# Mutating a minibinder against an archaeal methyltransferase

The target was an archaeal methylated-DNA--[protein]-cysteine S-methyltransferase, or possibly one domain of it.

Target sequence: MRENKLRRSSNRQILATLEGYGLTEFQTAVLKATLSIPKGETRTYKQIASLVGRPRAYRAVGTALKNNPLPIIIPCHRVIRSDGETGNYNGTGRSGRLKKIKLLKMEGAL

Starting minibinder sequence: QSLRLRMLFLKALSILQQLGVPLENMTVDVARRMFEKVMRENGVDPSKYASIVEEDSKEMVEMYYDIMQ

Modelled complex:
Amino acid sequence: MRENKLRRSSNRQILATLEGYGLTEFQTAVLKATLSIPKGETRTYKQIASLVGRPRAYRAVGTALKNNPLPIIIPCHRVIRSDGETGNYNGTGRSGRLKKIKLLKMEGAL
Amino acid sequence: QSLRLRMLFLKALSILQQLGVPLENMTVDVARRMFEKVMRENGVDPSKYASIVEEDSKEMVEMYYDIMQ
Repeated sequence: MRENKLRRSSNRQILATLEGYGLTEFQTAVLKATLSIPKGETRTYKQIASLVGRPRAYRAVGTALKNNPLPIIIPCHRVIRSDGETGNYNGTGRSGRLKKIKLLKMEGAL
Repeated sequence: QSLRLRMLFLKALSILQQLGVPLENMTVDVARRMFEKVMRENGVDPSKYASIVEEDSKEMVEMYYDIMQ
């Protein structure tokens, strides 16, 4: 009850601010789909690609998530590989992957 | 304008989350300093928006708690 009334930034307001970043329609669609992933859940890059109507574009989904302007608020860390590996986080190497694993564990998704 | 300030607000919040500021250290003053820093980096003078900065800094702390729990 309290959390919905205390936010000025709803998902709708977050999505509206994305329009100000000059993102492509594909990037915006990927970020919108990602914003909808609940805490404690994950999706695969392939699932996101299918959801946005481009089921073979899972590599491009990874690129769109790498360029996420609002990490954590738009939870790109909740998108993982189909083989169960977490993948890299925010385009960084091993330290980025460790941050992603930590976030997922804190959220109960791992 | 209003959208621009909201974009900078969300950017500051995202940075604080990425830094992993402990909940016990996430104060209105910490939020204000980060918001003002992000505003200045983007050519927005925080002194022109003092009441908005104060209100948003309080909201930022509330959102930080809601999201990080």

Every structure and binding outcome described here was computed rather than measured.

## Trial 1: Q17I+M63A

Q17I+M63A was a poorer predicted binder than the starting design, which served as the reference and remained so. Binder Q17, on helix 1, had rested against I72 in a target loop, while M63, on binder helix 3, had no lasting contact with the target. The double mutant could not be placed reliably. Isoleucine might have fitted the loop badly, or shortening the methionine might have unsettled the binder's fold, but the trial could not separate these possibilities.

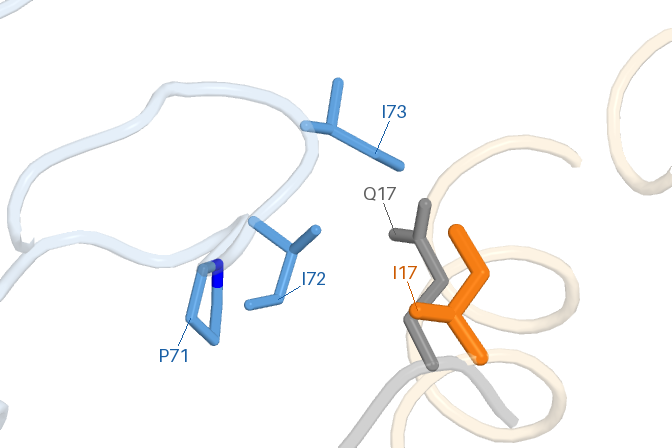
Q17I is shown near target P71, I72 and I73, with the old side chain gray, the new one orange and the target residues blue. Throughout, dashed lines are the polar contacts of just the one model drawn; some don't hold up in repeat predictions, and the text doesn't count them.

## Trial 2: Q18R

Q18R was predicted to diminish binding sharply and was dropped. Binder Q18 had lain against target P71 and I72, and with arginine there the model found no convincing arrangement for the complex. A long, positively charged side chain was probably ill suited to these nonpolar residues, particularly on a target already rich in lysine and arginine.

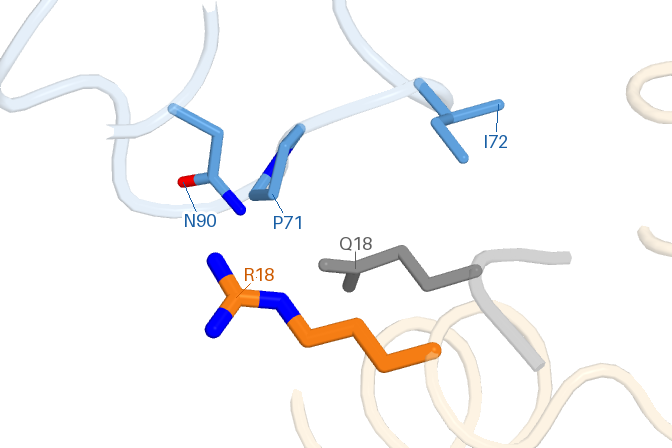
Q18R is shown with target P71, I72 and N90.

## Trial 3: Q18M+V44A

By the model, Q18M+V44A was about as likely to bind as the reference, so neither mutation was kept. Binder M18 preserved the contacts with target P71 and I72 and also reached target K99. Position 44, in a binder loop, made no consistent contact as valine or alanine. Set beside Q18R, this suggested that position 18 could accept a flexible, uncharged side chain, although the extra reach brought no evident benefit.

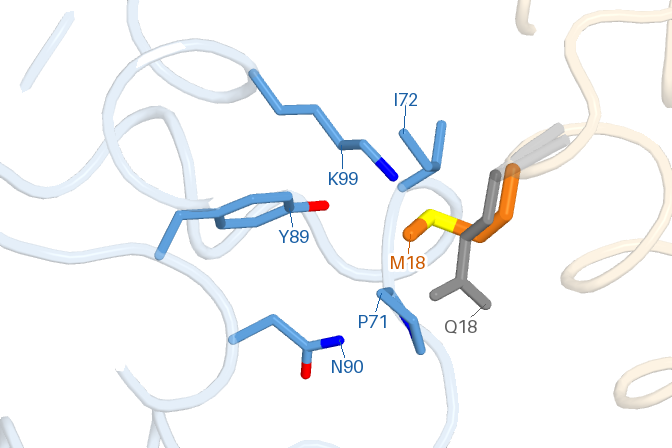
Q18M is shown among target P71, I72, Y89, N90 and K99.

## Trial 4: L3F+S14A

The model judged L3F+S14A less likely to bind, and the reference stood. Binder L3 had touched target T17. Binder S14 had nestled against target L70 and I73 while hydrogen bonding to the backbone of target P71. The mutant's position on the target was uncertain. Alanine lacks the hydroxyl needed for a side-chain hydrogen bond, which offered a plausible explanation, but the bulkier phenylalanine could also have contributed.

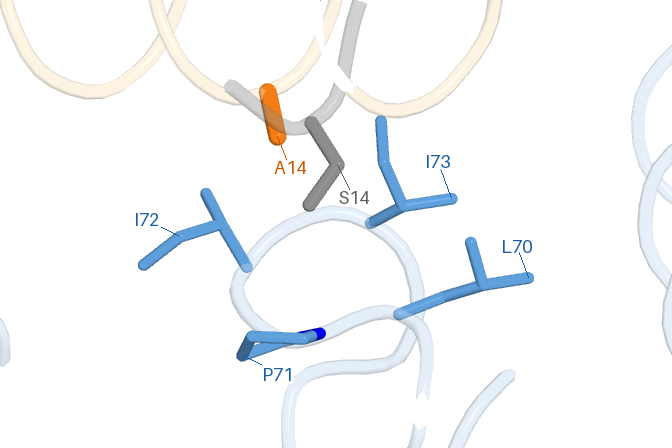
S14A is shown beside target L70, P71, I72 and I73.

## Trial 5: F9K

F9K left predicted binding essentially unchanged and was set aside. Binder F9, on helix 1, had no stable contact with the target, whereas lysine formed a hydrogen bond to target Q13. Elsewhere, binder D66 gained a hydrogen bond to target S10, and binder L3 lost contact with target T17. The gains and the loss may have cancelled, or the new bonds may have been worth little in competition with water.

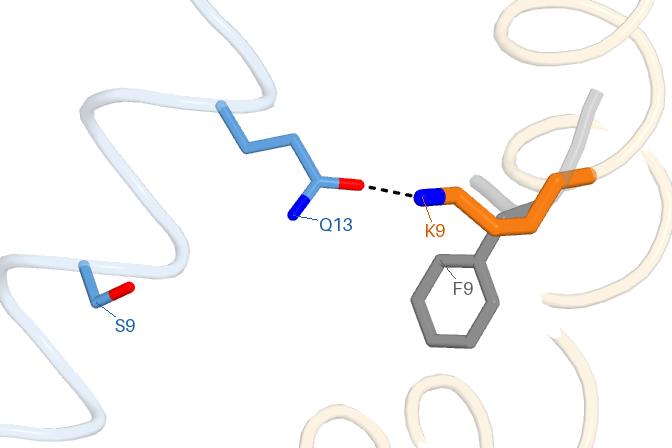
F9K is shown with target S9 and Q13.

## Trial 6: M7R

M7R was neither a better nor a poorer predicted binder, and the reference was retained. Binder M7 had lain across G20 and Y21 on a target helix. Arginine kept these contacts and added target T17, while binder L3 picked up target A16. The long aliphatic stem of arginine could presumably stand in for methionine, leaving its charged tip toward solvent.

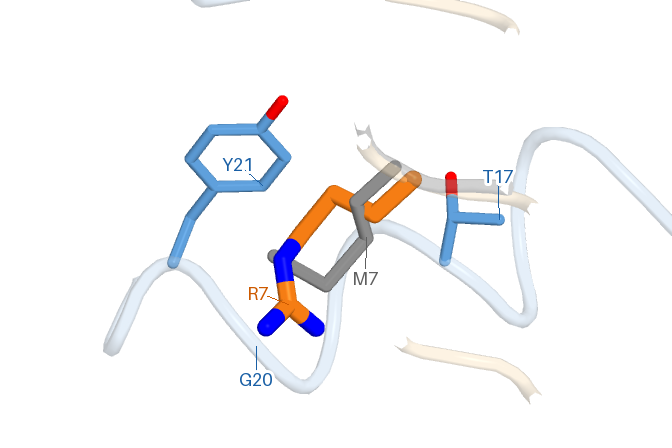
M7R is shown alongside target T17, G20 and Y21.

## Trial 7: K11R+D56S

Predicted binding hardly moved with K11R+D56S, and the pair was not adopted. Binder K11 had only grazed target P69 and L70, and arginine extended that faint contact to target P71. Position 56, on binder helix 3, engaged the target neither before nor after, although binder D66 came to rest against target L6. Exchanging one basic residue for another at the rim of the interface apparently mattered little.

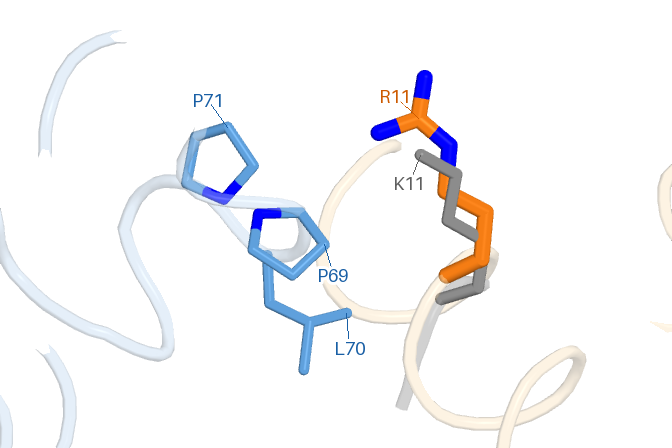
K11R is shown near target P69, L70 and P71.

## Trial 8: Q17T

Q17T was predicted to boost binding greatly and became the reference. Threonine at binder position 17 leaned on target I72, just as glutamine had, so the contacts alone did not explain the gain. One possibility was that a compact side chain with a methyl group suited the isoleucine better than a long, polar amide did. Since threonine and isoleucine both branch at the beta carbon, branching alone was unlikely to account for the result of trial 1.

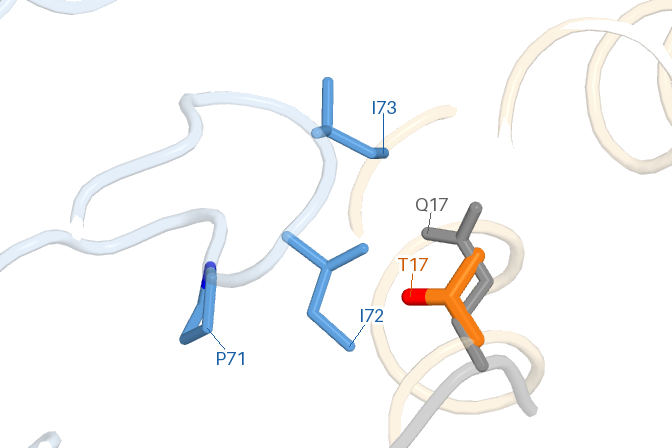
Q17T is shown with target P71, I72 and I73.

## Trial 9: L13R

L13R was a much poorer predicted binder than the Q17T reference and was discarded. Binder L13, on helix 1, had made a hydrophobic contact with target I73, and the arginine variant had no dependable docking position. The mutation probably forced a charge into a nonpolar part of the interface, where the nearby target R7 may have added repulsion.

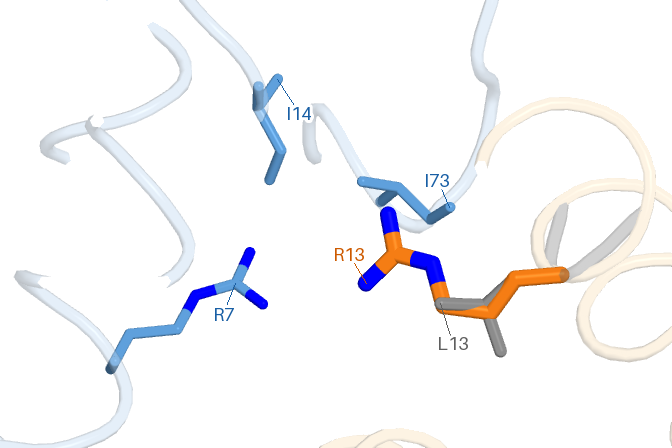
L13R, laid onto the earlier design's pose, is shown with target R7, I14 and I73.

## Trial 10: M7I

With M7I the design became less likely to bind, by the model, so methionine stayed. In the current reference, binder M7 spanned target T17, G20 and Y21. Isoleucine held on to T17 and Y21 but lost G20, and binder R6 now lay against target Q13. Glycine leaves a shallow hollow on a helix surface, and the long methionine and arginine side chains seemed able to cover it where the shorter, branched isoleucine could not.

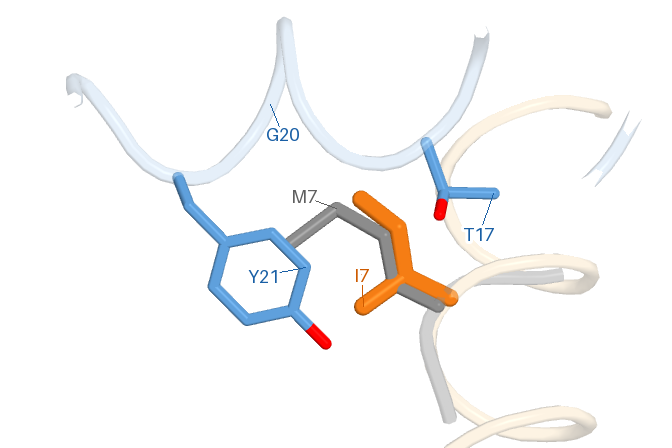
M7I is shown beside target T17, G20 and Y21.

## Trial 11: L10I

L10I made no appreciable difference to predicted binding and was not carried forward. Like leucine, isoleucine at binder position 10 sat against target I14, T17 and L70, bridging the target's helix and loop. Binder L3 lost its contact with target T17 at no apparent cost. This patch seemed to accept either shape of a medium-sized hydrophobic side chain.

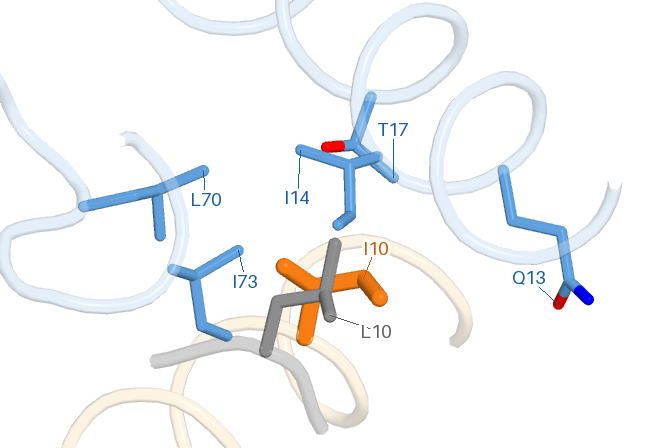
L10I is shown among target Q13, I14, T17, L70 and I73.

## Trial 12: R6Q+M7I

R6Q+M7I was predicted to diminish binding, leaving the reference in place. Binder R6, on helix 1, had hydrogen bonded to target Q13, whereas glutamine merely brushed target T17. Binder I7 again touched target T17 and Y21 but missed G20, and binder Q18 gained a backbone hydrogen bond with target K99. Because M7I had been unfavorable by itself, it could have accounted for the decline, and the effect of R6Q remained unclear.

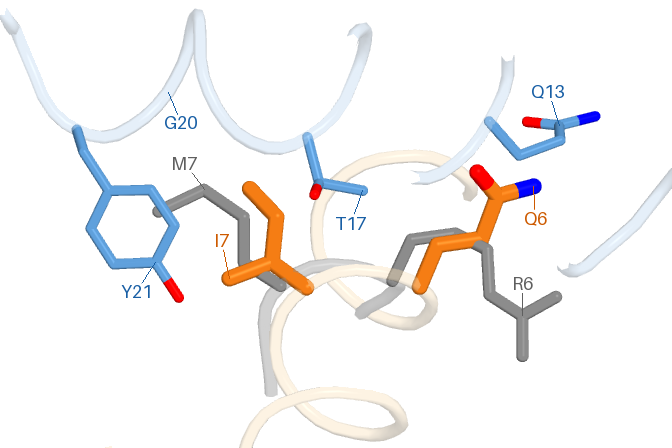
R6Q+M7I is shown with target Q13, T17, G20 and Y21.

## Trial 13: F9K+T17L

F9K+T17L gave a better predicted binder, and both mutations entered the reference. Binder T17 had touched only target I72, while leucine reached I73 as well. Binder K9 again formed a hydrogen bond to target Q13 that phenylalanine could not make, and binder R6 lost its own bond to that residue.

Broader hydrophobic contact from leucine was the likelier source of the gain, since F9K had been neutral in trial 5. That test used an earlier reference, however, and T17L was never tried alone, so the credit belonged to the pair.

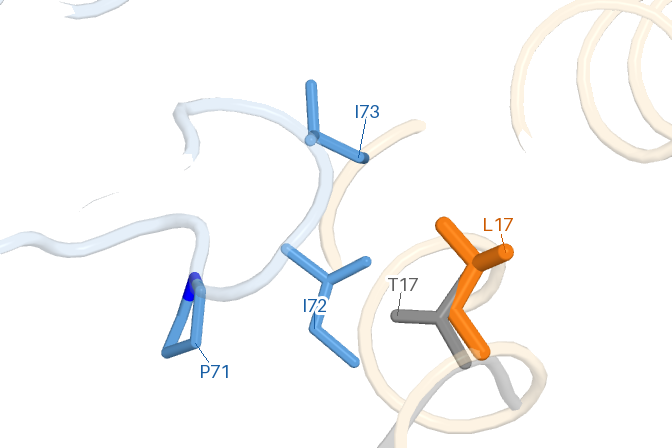
T17L is shown beside target P71, I72 and I73.

## Trial 14: L19Q

The model rated L19Q about level with the new reference, and leucine was kept. Position 19, on binder helix 1, had no persistent target contact with either side chain, which probably explained why a polar residue was tolerated. Binder L3 again let go of target T17 without a noticeable penalty.

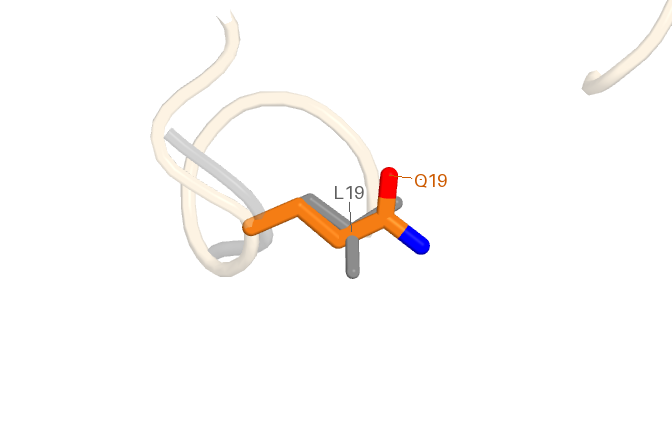
L19Q is shown, with no target residue close enough to be drawn.

## Trial 15: L23P

L23P had little effect on predicted binding and was left out. Neither leucine nor proline at this binder position settled against the target. Proline often disrupts helices, but this site lay in a loop, which could presumably accommodate its restricted backbone.

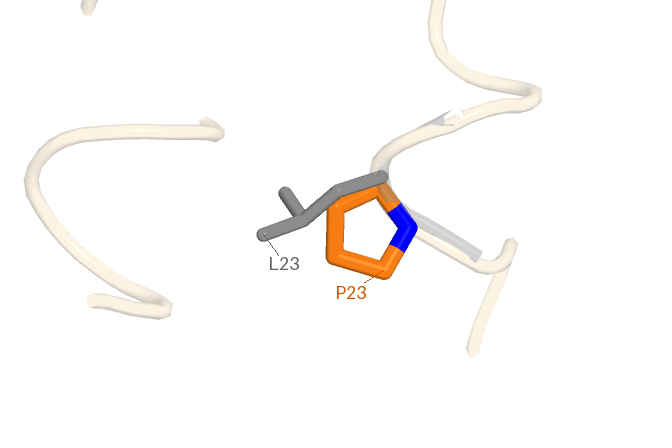
L23P is shown, with no target residue near enough to appear.

## Trial 16: M7L+S14A

M7L+S14A was far less likely to bind, by the model, and was rejected. Binder M7 had covered target T17, G20 and Y21, while binder S14 had fitted against target L70 and I73 and bonded to the backbone of P71. No trustworthy complex emerged for the mutant. Leucine may have lacked methionine's reach, and alanine had no hydroxyl to offer the loop. Both designs containing S14A had fared poorly, which cast suspicion on it, but neither mutation was tested in isolation.

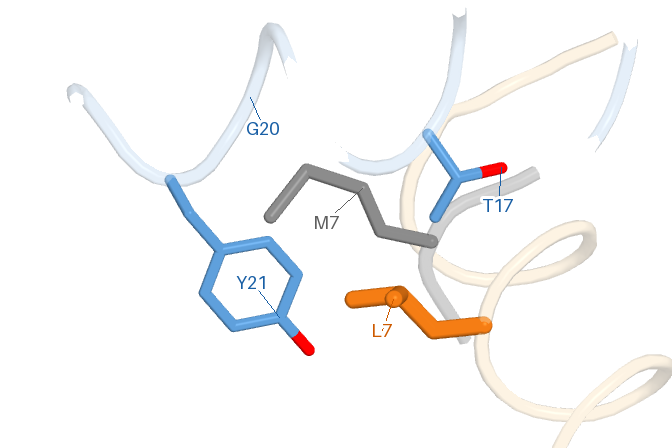
M7L is shown alongside target T17, G20 and Y21.

## Trial 17: V44A

Predicted binding was much the same with V44A, so the reference did not change. As in trial 3, this binder loop position made no sustained contact with the target in either form, and trimming its side chain seemed inconsequential.

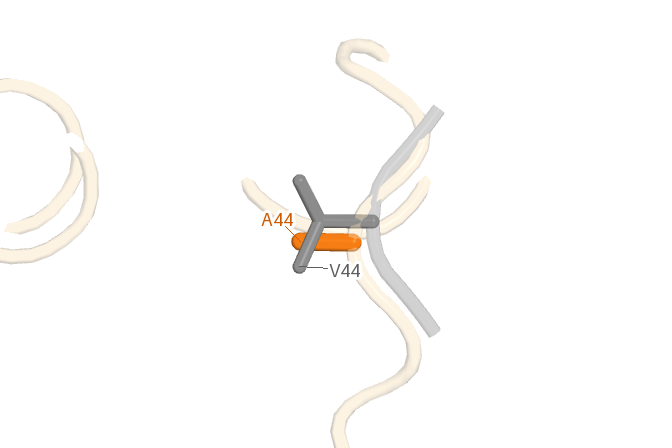
V44A is shown, with no target residue within drawing distance.

## The final design

The best design came from trial 13. It differed from the start by F9K+Q17L, with position 17 having passed through threonine. It was a far better predicted binder than the starting design, and its interface was modelled with confidence.

Final sequence: QSLRLRMLKLKALSILLQLGVPLENMTVDVARRMFEKVMRENGVDPSKYASIVEEDSKEMVEMYYDIMQ

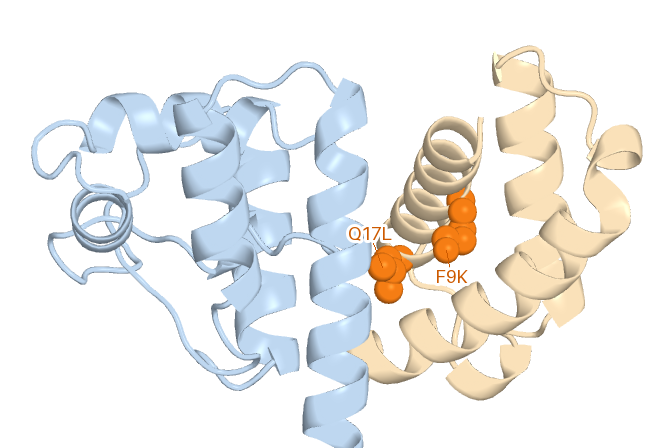
The whole final complex is shown with the target pale blue, the binder pale orange and the side chains that differ from the start as orange spheres.

## What this target wants from a binder

The predictions favored a binder helix presenting a largely nonpolar face to the target's I14–Y21 helical stretch and L70–I73 loop. At the loop, binder position 17 did best with leucine, alongside K9, and threonine also far surpassed glutamine. Hydrophobicity was no guarantee, since isoleucine fared poorly when paired with M63A. Binder L13 supplied a hydrophobic partner for target I73, and position 18 accepted glutamine or methionine against target P71 and I72. Serine looked worth preserving at binder position 14 for its hydrogen bond to the target P71 backbone.

Along the target helix, the model favored leucine or isoleucine at binder position 10, and a long side chain, methionine or arginine, at position 7 to cover target G20 and Y21. The contact from binder L3 appeared dispensable. Binder K9 and E59 hydrogen bonded to target Q13, and binder M68 and Q69 made backbone hydrogen bonds with target K39, though none of these bonds was shown to improve predicted binding on its own.

The clearest things to avoid were arginine at binder positions 13 and 18, isoleucine at position 7 and, less certainly, alanine at position 14. The mutations tried at peripheral or noncontacting binder positions 11, 19, 23, 44 and 56 offered no predicted advantage.